# Changes to an antibody Fv against a tail assembly chaperone

Target, tail assembly chaperone: MTSKNTPAAAEALGEIIPFAFEGKDFAVAPSSEWSFDAIEAYEEGRVLAFLREILDETSFKTLRAMKPKASVLGEFVGALQKAAGIAGN

Starting Fv, with heavy (HC) and light (LC) chains each numbered sequentially: VH: QVQLVQSGAEVKKPGSSVKVSCKASGYTGYLPPQSWVRQAPGQGLEYLGYIFPILDSQNYNDKFKGRVTITADKSTSTAYMELSSLRSEDTAVYYCARDEDLSFKLNFEVWGQGTMVTVSS VL: DVVMTQSPLSLPVTLGQPASISCRSSQSLVDQLAYTVLYWFQQRPGQSPRRLIYKASNRDSGVPDRFSGSGSGTDFTLKISRVEAEDVGVYYCMQSIQKTVTFGQGTKLEIK

Modelled complex:
Amino acid sequence: MTSKNTPAAAEALGEIIPFAFEGKDFAVAPSSEWSFDAIEAYEEGRVLAFLREILDETSFKTLRAMKPKASVLGEFVGALQKAAGIAGN
Amino acid sequence: QVQLVQSGAEVKKPGSSVKVSCKASGYTGYLPPQSWVRQAPGQGLEYLGYIFPILDSQNYNDKFKGRVTITADKSTSTAYMELSSLRSEDTAVYYCARDEDLSFKLNFEVWGQGTMVTVSS
Amino acid sequence: DVVMTQSPLSLPVTLGQPASISCRSSQSLVDQLAYTVLYWFQQRPGQSPRRLIYKASNRDSGVPDRFSGSGSGTDFTLKISRVEAEDVGVYYCMQSIQKTVTFGQGTKLEIK
């Protein structure tokens, strides 16, 4: 509900992880909560199917309303990765 | 940070099989794909395949399909590569490699130390 | 399979001078997210490969800023602005646009 949880605290509690992109608020499930279907979509390179599985409904609708070009969608995935703590470096 | 530690060097006869292990240490929050690459002495790098452990899904380079089997033990964070029907040209250092970012494409961010496999008659 | 062609294959360089390595792919390496899935690796003598550059132009953490990657589409370059003794080794480009990954032949950098 609130955007005050840090990503580390949300991951430890199994709670949603808030992040911002292009001035809009989003929420993503911590990686420990990703479904088999999400991981399968990721492995198959099905980007939108993956995002639908791991974003909350409001966040996915917000993304859809932005009608992002491929490059903007790539930047969004980067922001999500950083928020969820999945960056290697 | 993730480290990949591989099993020790092996000497094998033609026609036999070898199984190399690759243990990941460090926590990542999810189980990224683990890949295998080899390098014959004085030669370049050659991709063998990967496993995506949660899915138990593999992809193999067609050159090695039928001879290579990649498996994983999720409880020990260990991947295995088995190469059968060994020939002298299979003499190489075998590396495991792992992706650590969310990129939808293999990126080989982290590498194991390598395992020398020598096939001699 | 995507063919990756490096040049030169052997690169003797005087300490402190620049070095440039070319890599060309047989097809575009731009993916569905507009990322260029081209990577550069360094292999020092007796060591495992180490990733230097990801997605064509991004340096990995801990990689000196004298290394830079550039290019797009099918034509890519790794540059070392001032070669140091520790830069001796073999450099590989790699593509992963398809599940079957392929590498360039490697460029052996030596101090002359």
């Amino acid at each position: 509900m609130t955007s005050k949880n840090t990503p580390a605290a949300a991951e430890a509690l199994g709670e949603i992880i808030p992040f911002a992109f292009e001035g809009k608020d989003f929420a993503v499930a911590p990686s420990s909560e990703w479904s088999f279907d999400a991981i399968e979509a990721y492995e198959e390179g099905r980007v939108l199917a993956f995002l639908r599985e791991i974003l909350d409904e409001t966040s996915f609708k917000t993304l859809r309303a932005m009608k992002p070009k491929a490059s903007v969608l790539g930047e969004f995935v980067g922001a999500l990765q950083k928020a969820a703590g999945i960056a290697g470096n | 940070q993730v480290q990949l530690v591989q099993s020790g060097a092996e000497v094998k006869k033609p026609g036999s099989s070898v199984k190399v292990s690759c243990k990941a240490s460090g926590y990542t929050g999810y189980l990224p794909p683990q890949s295998w690459v080899r390098q014959a002495p004085g030669q370049g790098l050659e991709y063998l395949g990967y496993i995506f452990p949660i899915l138990d899904s593999q992809n193999y380079n067609d050159k090695f399909k039928g001879r290579v089997t990649i498996t994983a033990d999720k409880s020990t964070s260990t991947a295995y590569m088995e190469l059968s029907s060994l020939r002298s040209e299979d003499t190489a250092v075998y590396y495991c490699a792992r992706d650590e970012d969310l990129s939808f494409k293999l990126n080989f961010e982290v590498w194991g130390q390598g395992t020398m496999v020598t096939v001699s008659s | 399979d995507v063919v990756m062609t490096q040049s030169p294959l052997s690169l003797p360089v005087t300490l402190g001078q620049p070095a440039s390595i070319s890599c060309r792919s047989s097809q575009s390496l731009v993916d569905q997210l507009a990322y260029t899935v081209l990577y550069w690796f360094q292999q020092r003598p007796g060591q495992s490969p180490r990733r230097l550059i990801y997605k064509a132009s991004n340096r990995d953490s801990g990689v000196p800023d004298r290394f830079s990657g550039s290019g797009s589409g099918t034509d890519f370059t790794l540059k070392i602005s001032r070669v140091e003794a520790e830069d001796v080794g073999v450099y590989y480009c790699m593509q992963s646009i398809q599940k079957t990954v392929t590498f360039g032949q490697g460029t052996k950098l030596e101090i002359k």

Every structure and binding outcome here is a prediction, and nothing has been measured.

## Step 1: LC V37A

LC V37A, in CDR-L1, scores below the starting design, which remains the baseline. The valine has no stable contact with the target, yet with alanine the complex cannot be modelled confidently. The valine may support the loop from behind.

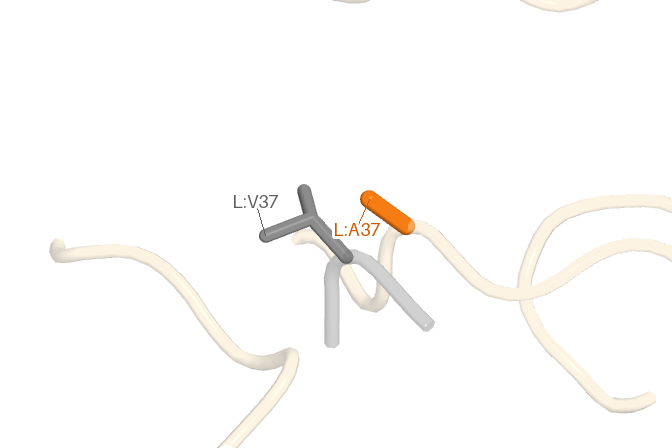
LC V37A, with the old side chain gray and the new one orange; target residues, blue in close-ups, are too distant to appear here. Throughout, dashed lines are the polar contacts of just the one model drawn; only those that persist from model to model count as bonds in the text.

## Step 2: LC L33A

Predicted affinity falls sharply with LC L33A. This CDR-L1 leucine rests against target V47, L73, G74 and V77, and the variant has no reliable placement. Alanine is probably too short to cover that nonpolar patch, and leucine stays.

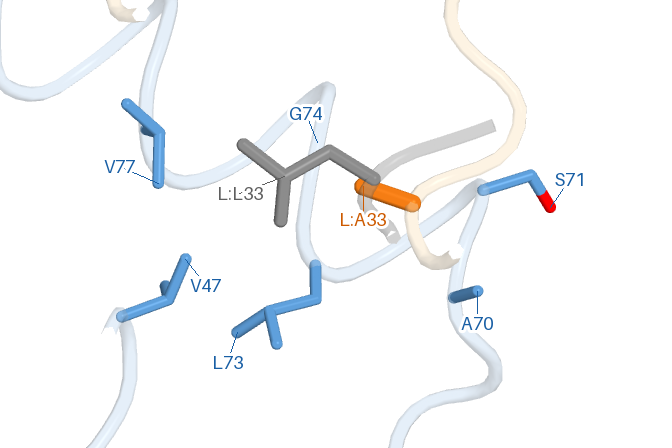
LC L33A overlaid on the baseline pose, near target V47, L73, G74 and V77.

## Step 3: HC L102S

HC L102S is predicted to impair binding severely and is dropped. The CDR-H3 leucine sits among target W34, Y42, F50, Q81 and I86, with its backbone hydrogen-bonded to Q81. Small, polar serine likely leaves this mostly hydrophobic pocket unfilled, though the variant's binding mode is uncertain.

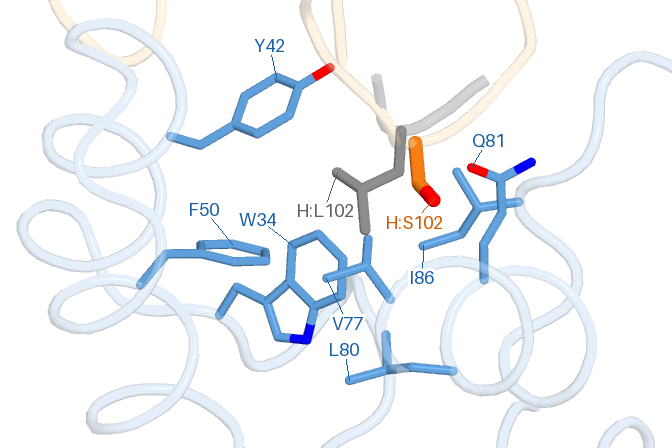
HC L102S overlaid on the baseline pose, among target W34, Y42, F50, Q81 and I86.

## Step 4: HC D99N

HC D99N scores level with the baseline and is not adopted. Neither residue at this CDR-H3 position engages the target steadily, which may be why removing the charge matters little.

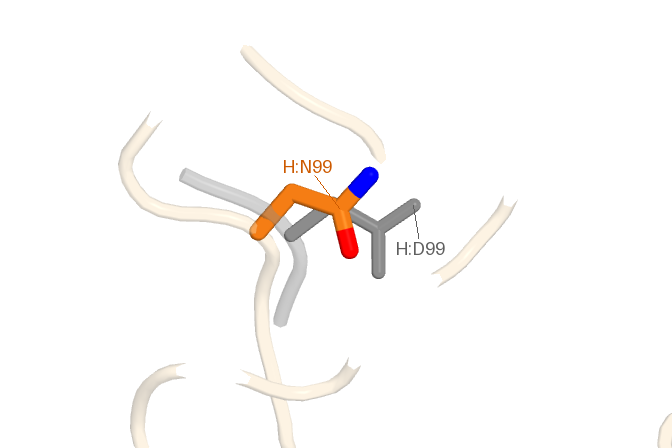
HC D99N, with no target residue near enough to show.

## Step 5: HC Y50N

Predicted affinity holds steady with HC Y50N, in CDR-H2. The tyrosine's hydrogen bond to target E43 disappears, as does the contact of LC L33 with target V77. Neither seems essential, but the baseline keeps tyrosine.

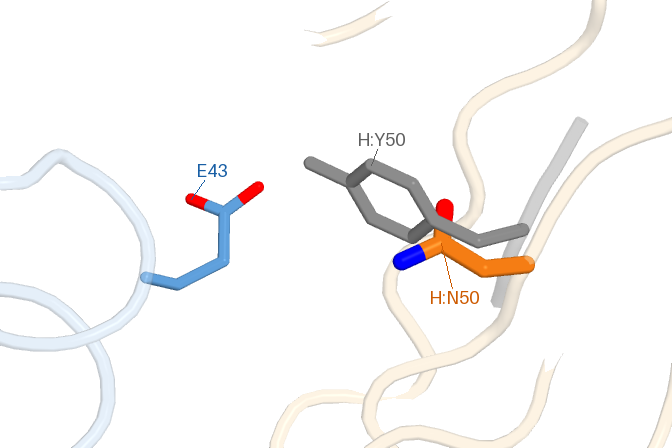
HC Y50N beside target E43.

## Step 6: HC G29F and HC F108L

Together, HC G29F and HC F108L score above the baseline and are carried forward. In CDR-H1, the glycine only grazes target S31 and S32, and the phenylalanine finds no lasting partner. HC position 108, in CDR-H3, has none before or after. Meanwhile, HC F104 replaces LC L33 against target V77. These contacts do not clearly explain the gain, and neither change can be credited alone.

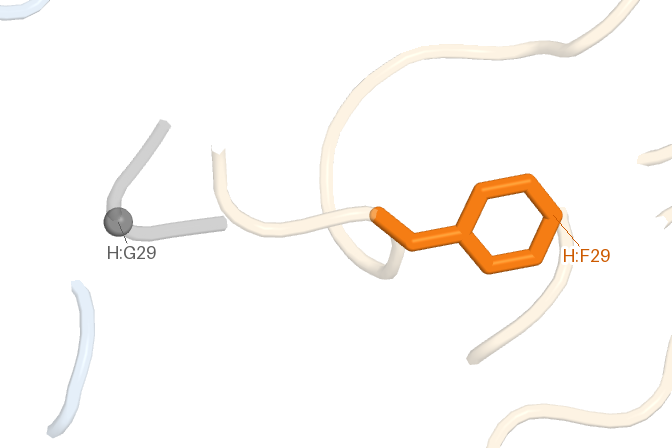
HC G29F, with the earlier binder overlaid on the new pose and no target residue in range.

## Step 7: HC F52I

With HC F52I, predicted affinity falls, so phenylalanine stays. Its ring reaches from CDR-H2 across target I39, Y42 and E43, whereas isoleucine touches only E43. The smaller, branched side chain apparently covers too little of this helix.

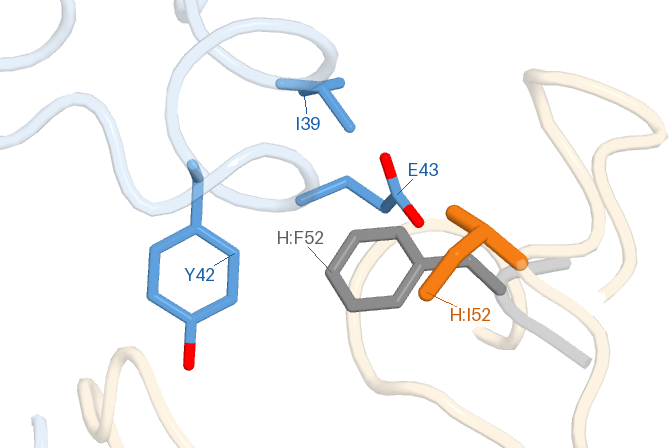
HC F52I against target I39, Y42 and E43.

## Step 8: HC Y30K

HC Y30K is predicted to improve binding and joins the baseline. This CDR-H1 tyrosine touches target I86 in the starting design but by now has no consistent contact, and neither does lysine. The backbone of HC D101 loses its hydrogen bond to target Y42, and HC F104 leaves target V77. The contacts leave the improvement unexplained.

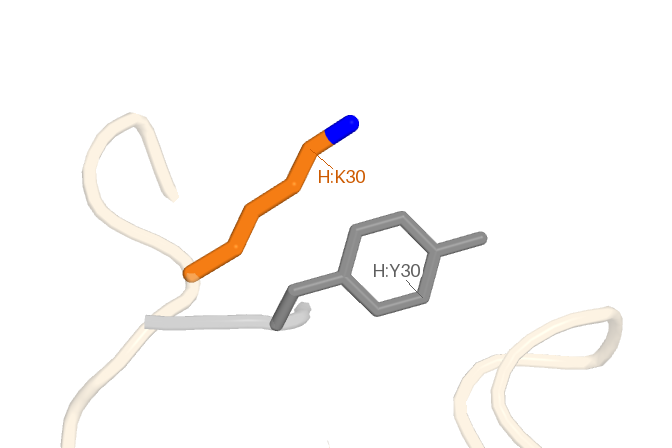
HC Y30K, with no target residue close enough to draw.

## Step 9: HC P33R

Predicted affinity rises with HC P33R, and the variant becomes the baseline. Where the CDR-H1 proline makes no stable contact, arginine lies against target Y42, hydrogen-bonds to it and forms a salt bridge with target E43. HC Y50 also settles against that glutamate. A long, positive side chain plausibly suits this pairing of an aromatic ring and an acid.

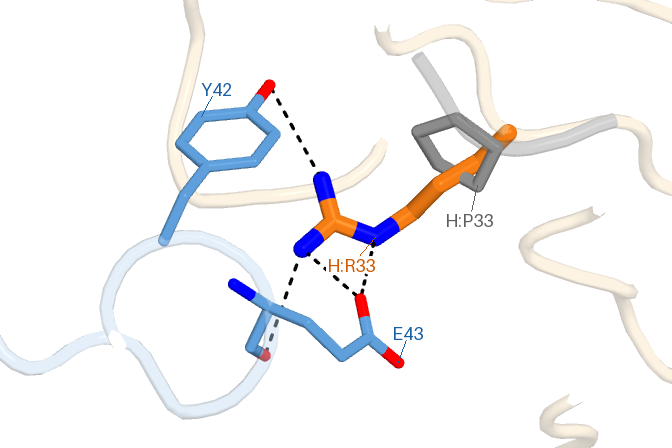
HC P33R beside target Y42 and E43.

## Step 10: LC Y35N

LC Y35N leaves predicted binding about the same and is set aside. The CDR-L1 tyrosine touches target G74 and hydrogen-bonds to its backbone. Asparagine does neither, suggesting that these contacts add little overall.

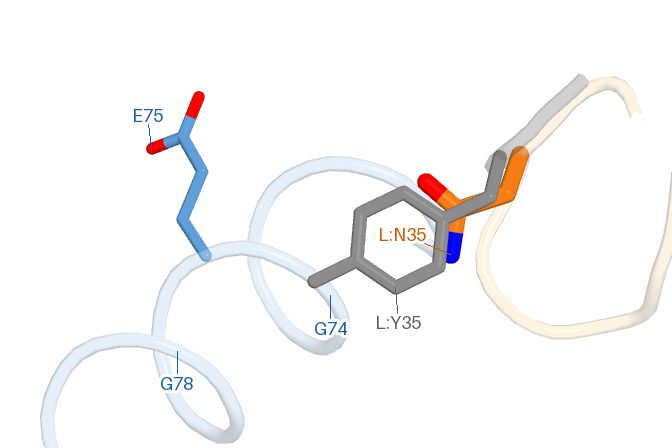
LC Y35N near target G74, E75 and G78.

## Step 11: HC R33K

HC R33K scores on a par with the baseline, which retains arginine. Lysine still leans on target Y42 but lacks the hydrogen bond and salt bridge, and HC Y50 stops packing against target E43. New hydrogen bonds link HC D101 to target Y42 and N89, and HC E109 to target N89. These may compensate, or length and positive charge may matter more than arginine's particular bonds.

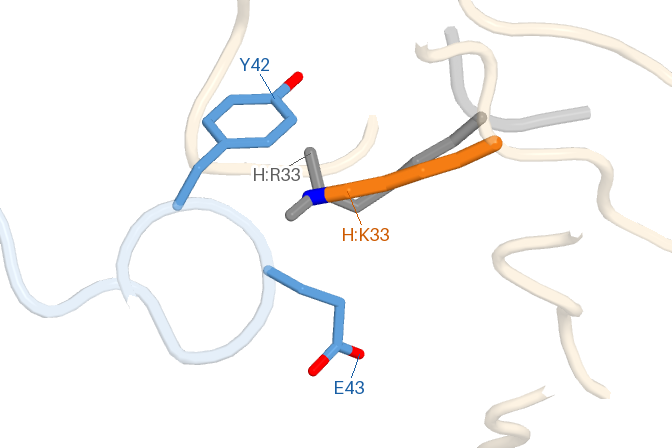
HC R33K next to target Y42 and E43.

## Step 12: HC F29L and HC F104I

Combining HC F29L with HC F104I makes predicted affinity fall steeply, and both are discarded. HC F29 by now touches target I86, a contact leucine loses. In CDR-H3, isoleucine keeps the contacts of HC F104 with target Y42, G45 and V47 but misses F50. HC R33 also loses its hydrogen bond to target Y42. Aromatic reach may matter at either position, but the effects cannot be separated.

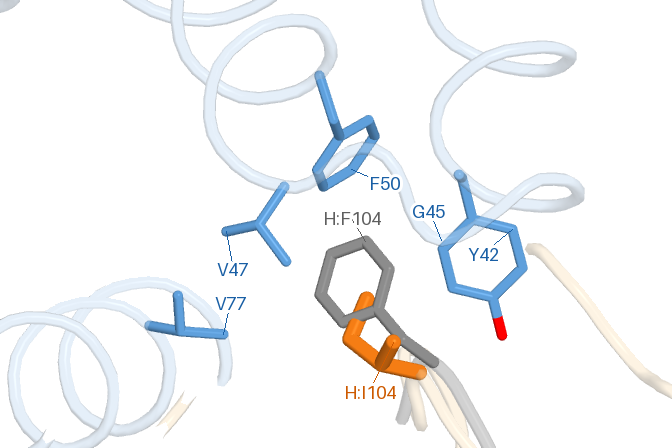
HC F104I among target Y42, G45, V47, F50 and V77.

## Step 13: HC L55W

HC L55W scores far below the baseline and is not kept. The CDR-H2 leucine fits against target F36, I39, E40 and E43, while tryptophan meets only I39 and Y42. HC S57 gains a hydrogen bond to target E43, but HC L31 parts from target I39 and Y42, and HC R33 loses its hydrogen bond to the latter. The bulky ring probably disturbs its neighbours' fit along the helix.

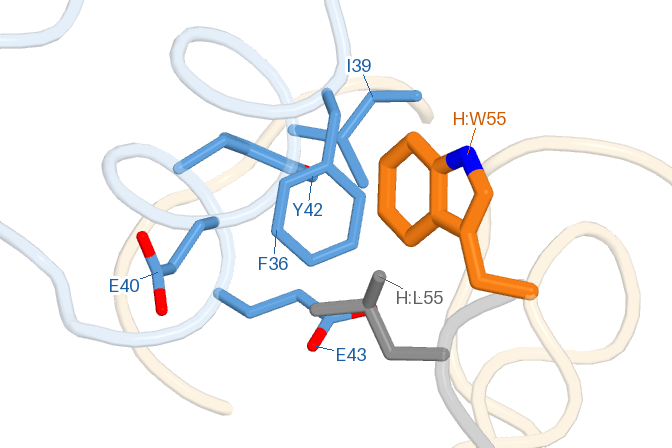
HC L55W with target F36, I39, E40, Y42 and E43.

## Step 14: HC F29W

HC F29W is predicted to improve binding and enters the baseline. Phenylalanine reaches only target I86, while tryptophan adds target W34 and Y42. Its larger ring likely covers more of the hydrophobic surface that also holds HC L102.

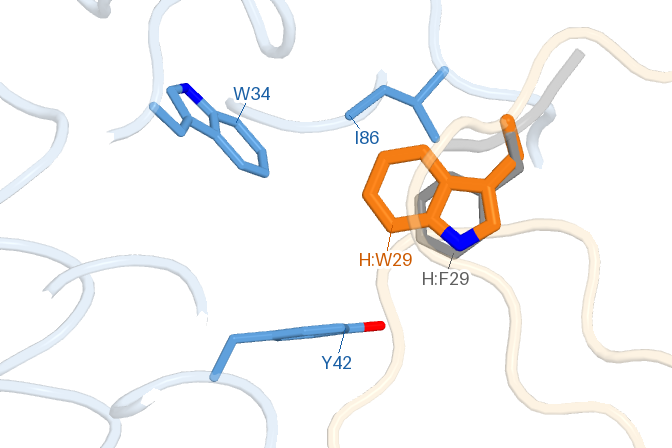
HC F29W beside target W34, Y42 and I86.

## Step 15: HC F52Y

Predicted affinity falls with HC F52Y, leaving the baseline as it is. Tyrosine preserves the packing against target I39, Y42 and E43 and adds a hydrogen bond to the I39 backbone, so the contacts alone do not account for the loss. Taking the hydroxyl out of water may cost more than that bond returns.

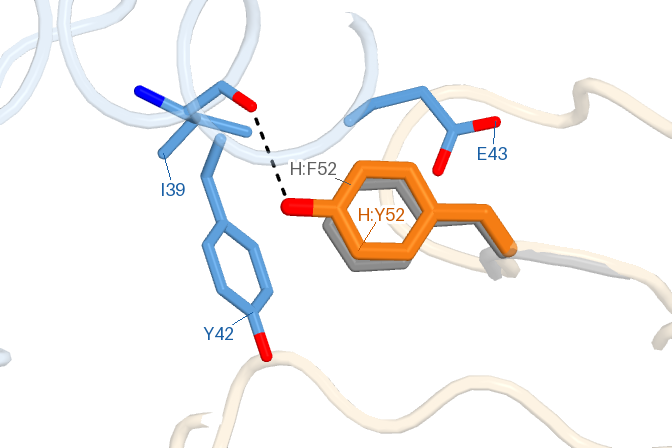
HC F52Y alongside target I39, Y42 and E43.

## Step 16: HC R33S and HC F104T

The pairing of HC R33S and HC F104T is predicted to impair binding greatly and is rejected. In the baseline, the arginine engages target Y42 and E43, and the phenylalanine covers target Y42, G45, V47 and F50. The variant cannot be placed with confidence. Short polar side chains probably cannot reproduce these interactions, though each change's share is unknown.

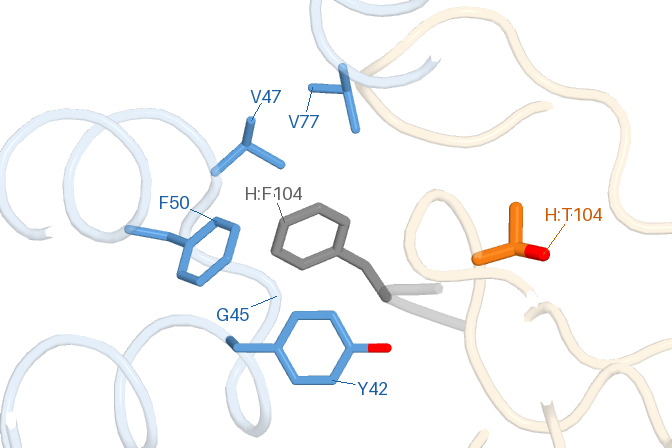
HC F104T with target Y42, G45, V47, F50 and V77.

## Final design: HC G29W, Y30K, P33R and F108L

The best design is the baseline from step 14. It scores far above the start, its interface is confidently predicted, and its LC is unchanged.

Final sequence: VH: QVQLVQSGAEVKKPGSSVKVSCKASGYTWKLPRQSWVRQAPGQGLEYLGYIFPILDSQNYNDKFKGRVTITADKSTSTAYMELSSLRSEDTAVYYCARDEDLSFKLNLEVWGQGTMVTVSS VL: DVVMTQSPLSLPVTLGQPASISCRSSQSLVDQLAYTVLYWFQQRPGQSPRRLIYKASNRDSGVPDRFSGSGSGTDFTLKISRVEAEDVGVYYCMQSIQKTVTFGQGTKLEIK

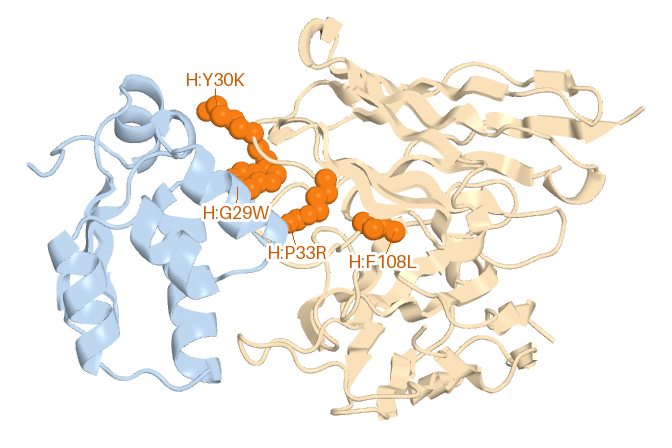
The final complex, with the target pale blue, the binder pale orange and side chains that differ from the start as orange spheres.

## What this target wants from a binder

The predictions favor closely fitted hydrophobic side chains around target Y42 and the nearby helices. Leucine suits HC 102, in the pocket lined by target W34, Y42 and F50. It also suits LC 33, against target V47 and L73, and HC 55, against target F36 and I39. Phenylalanine is preferred at HC 52 and probably at HC 104, although the latter is only tested in paired changes.

In CDR-H1, the predictions favor tryptophan at HC 29, reaching target W34, Y42 and I86, and arginine or lysine at HC 33, near target Y42 and E43. Lysine at HC 30 helps for no evident reason, and the separate value of HC L108 is unknown. The hydrogen bonds from HC Y50 and LC Y35 each appear dispensable.

The predictions argue against small side chains at HC 102 and LC 33, tryptophan's bulk at HC 55, and isoleucine or tyrosine at HC 52. They also disfavor trimming LC V37, even though it has no stable contact with the target.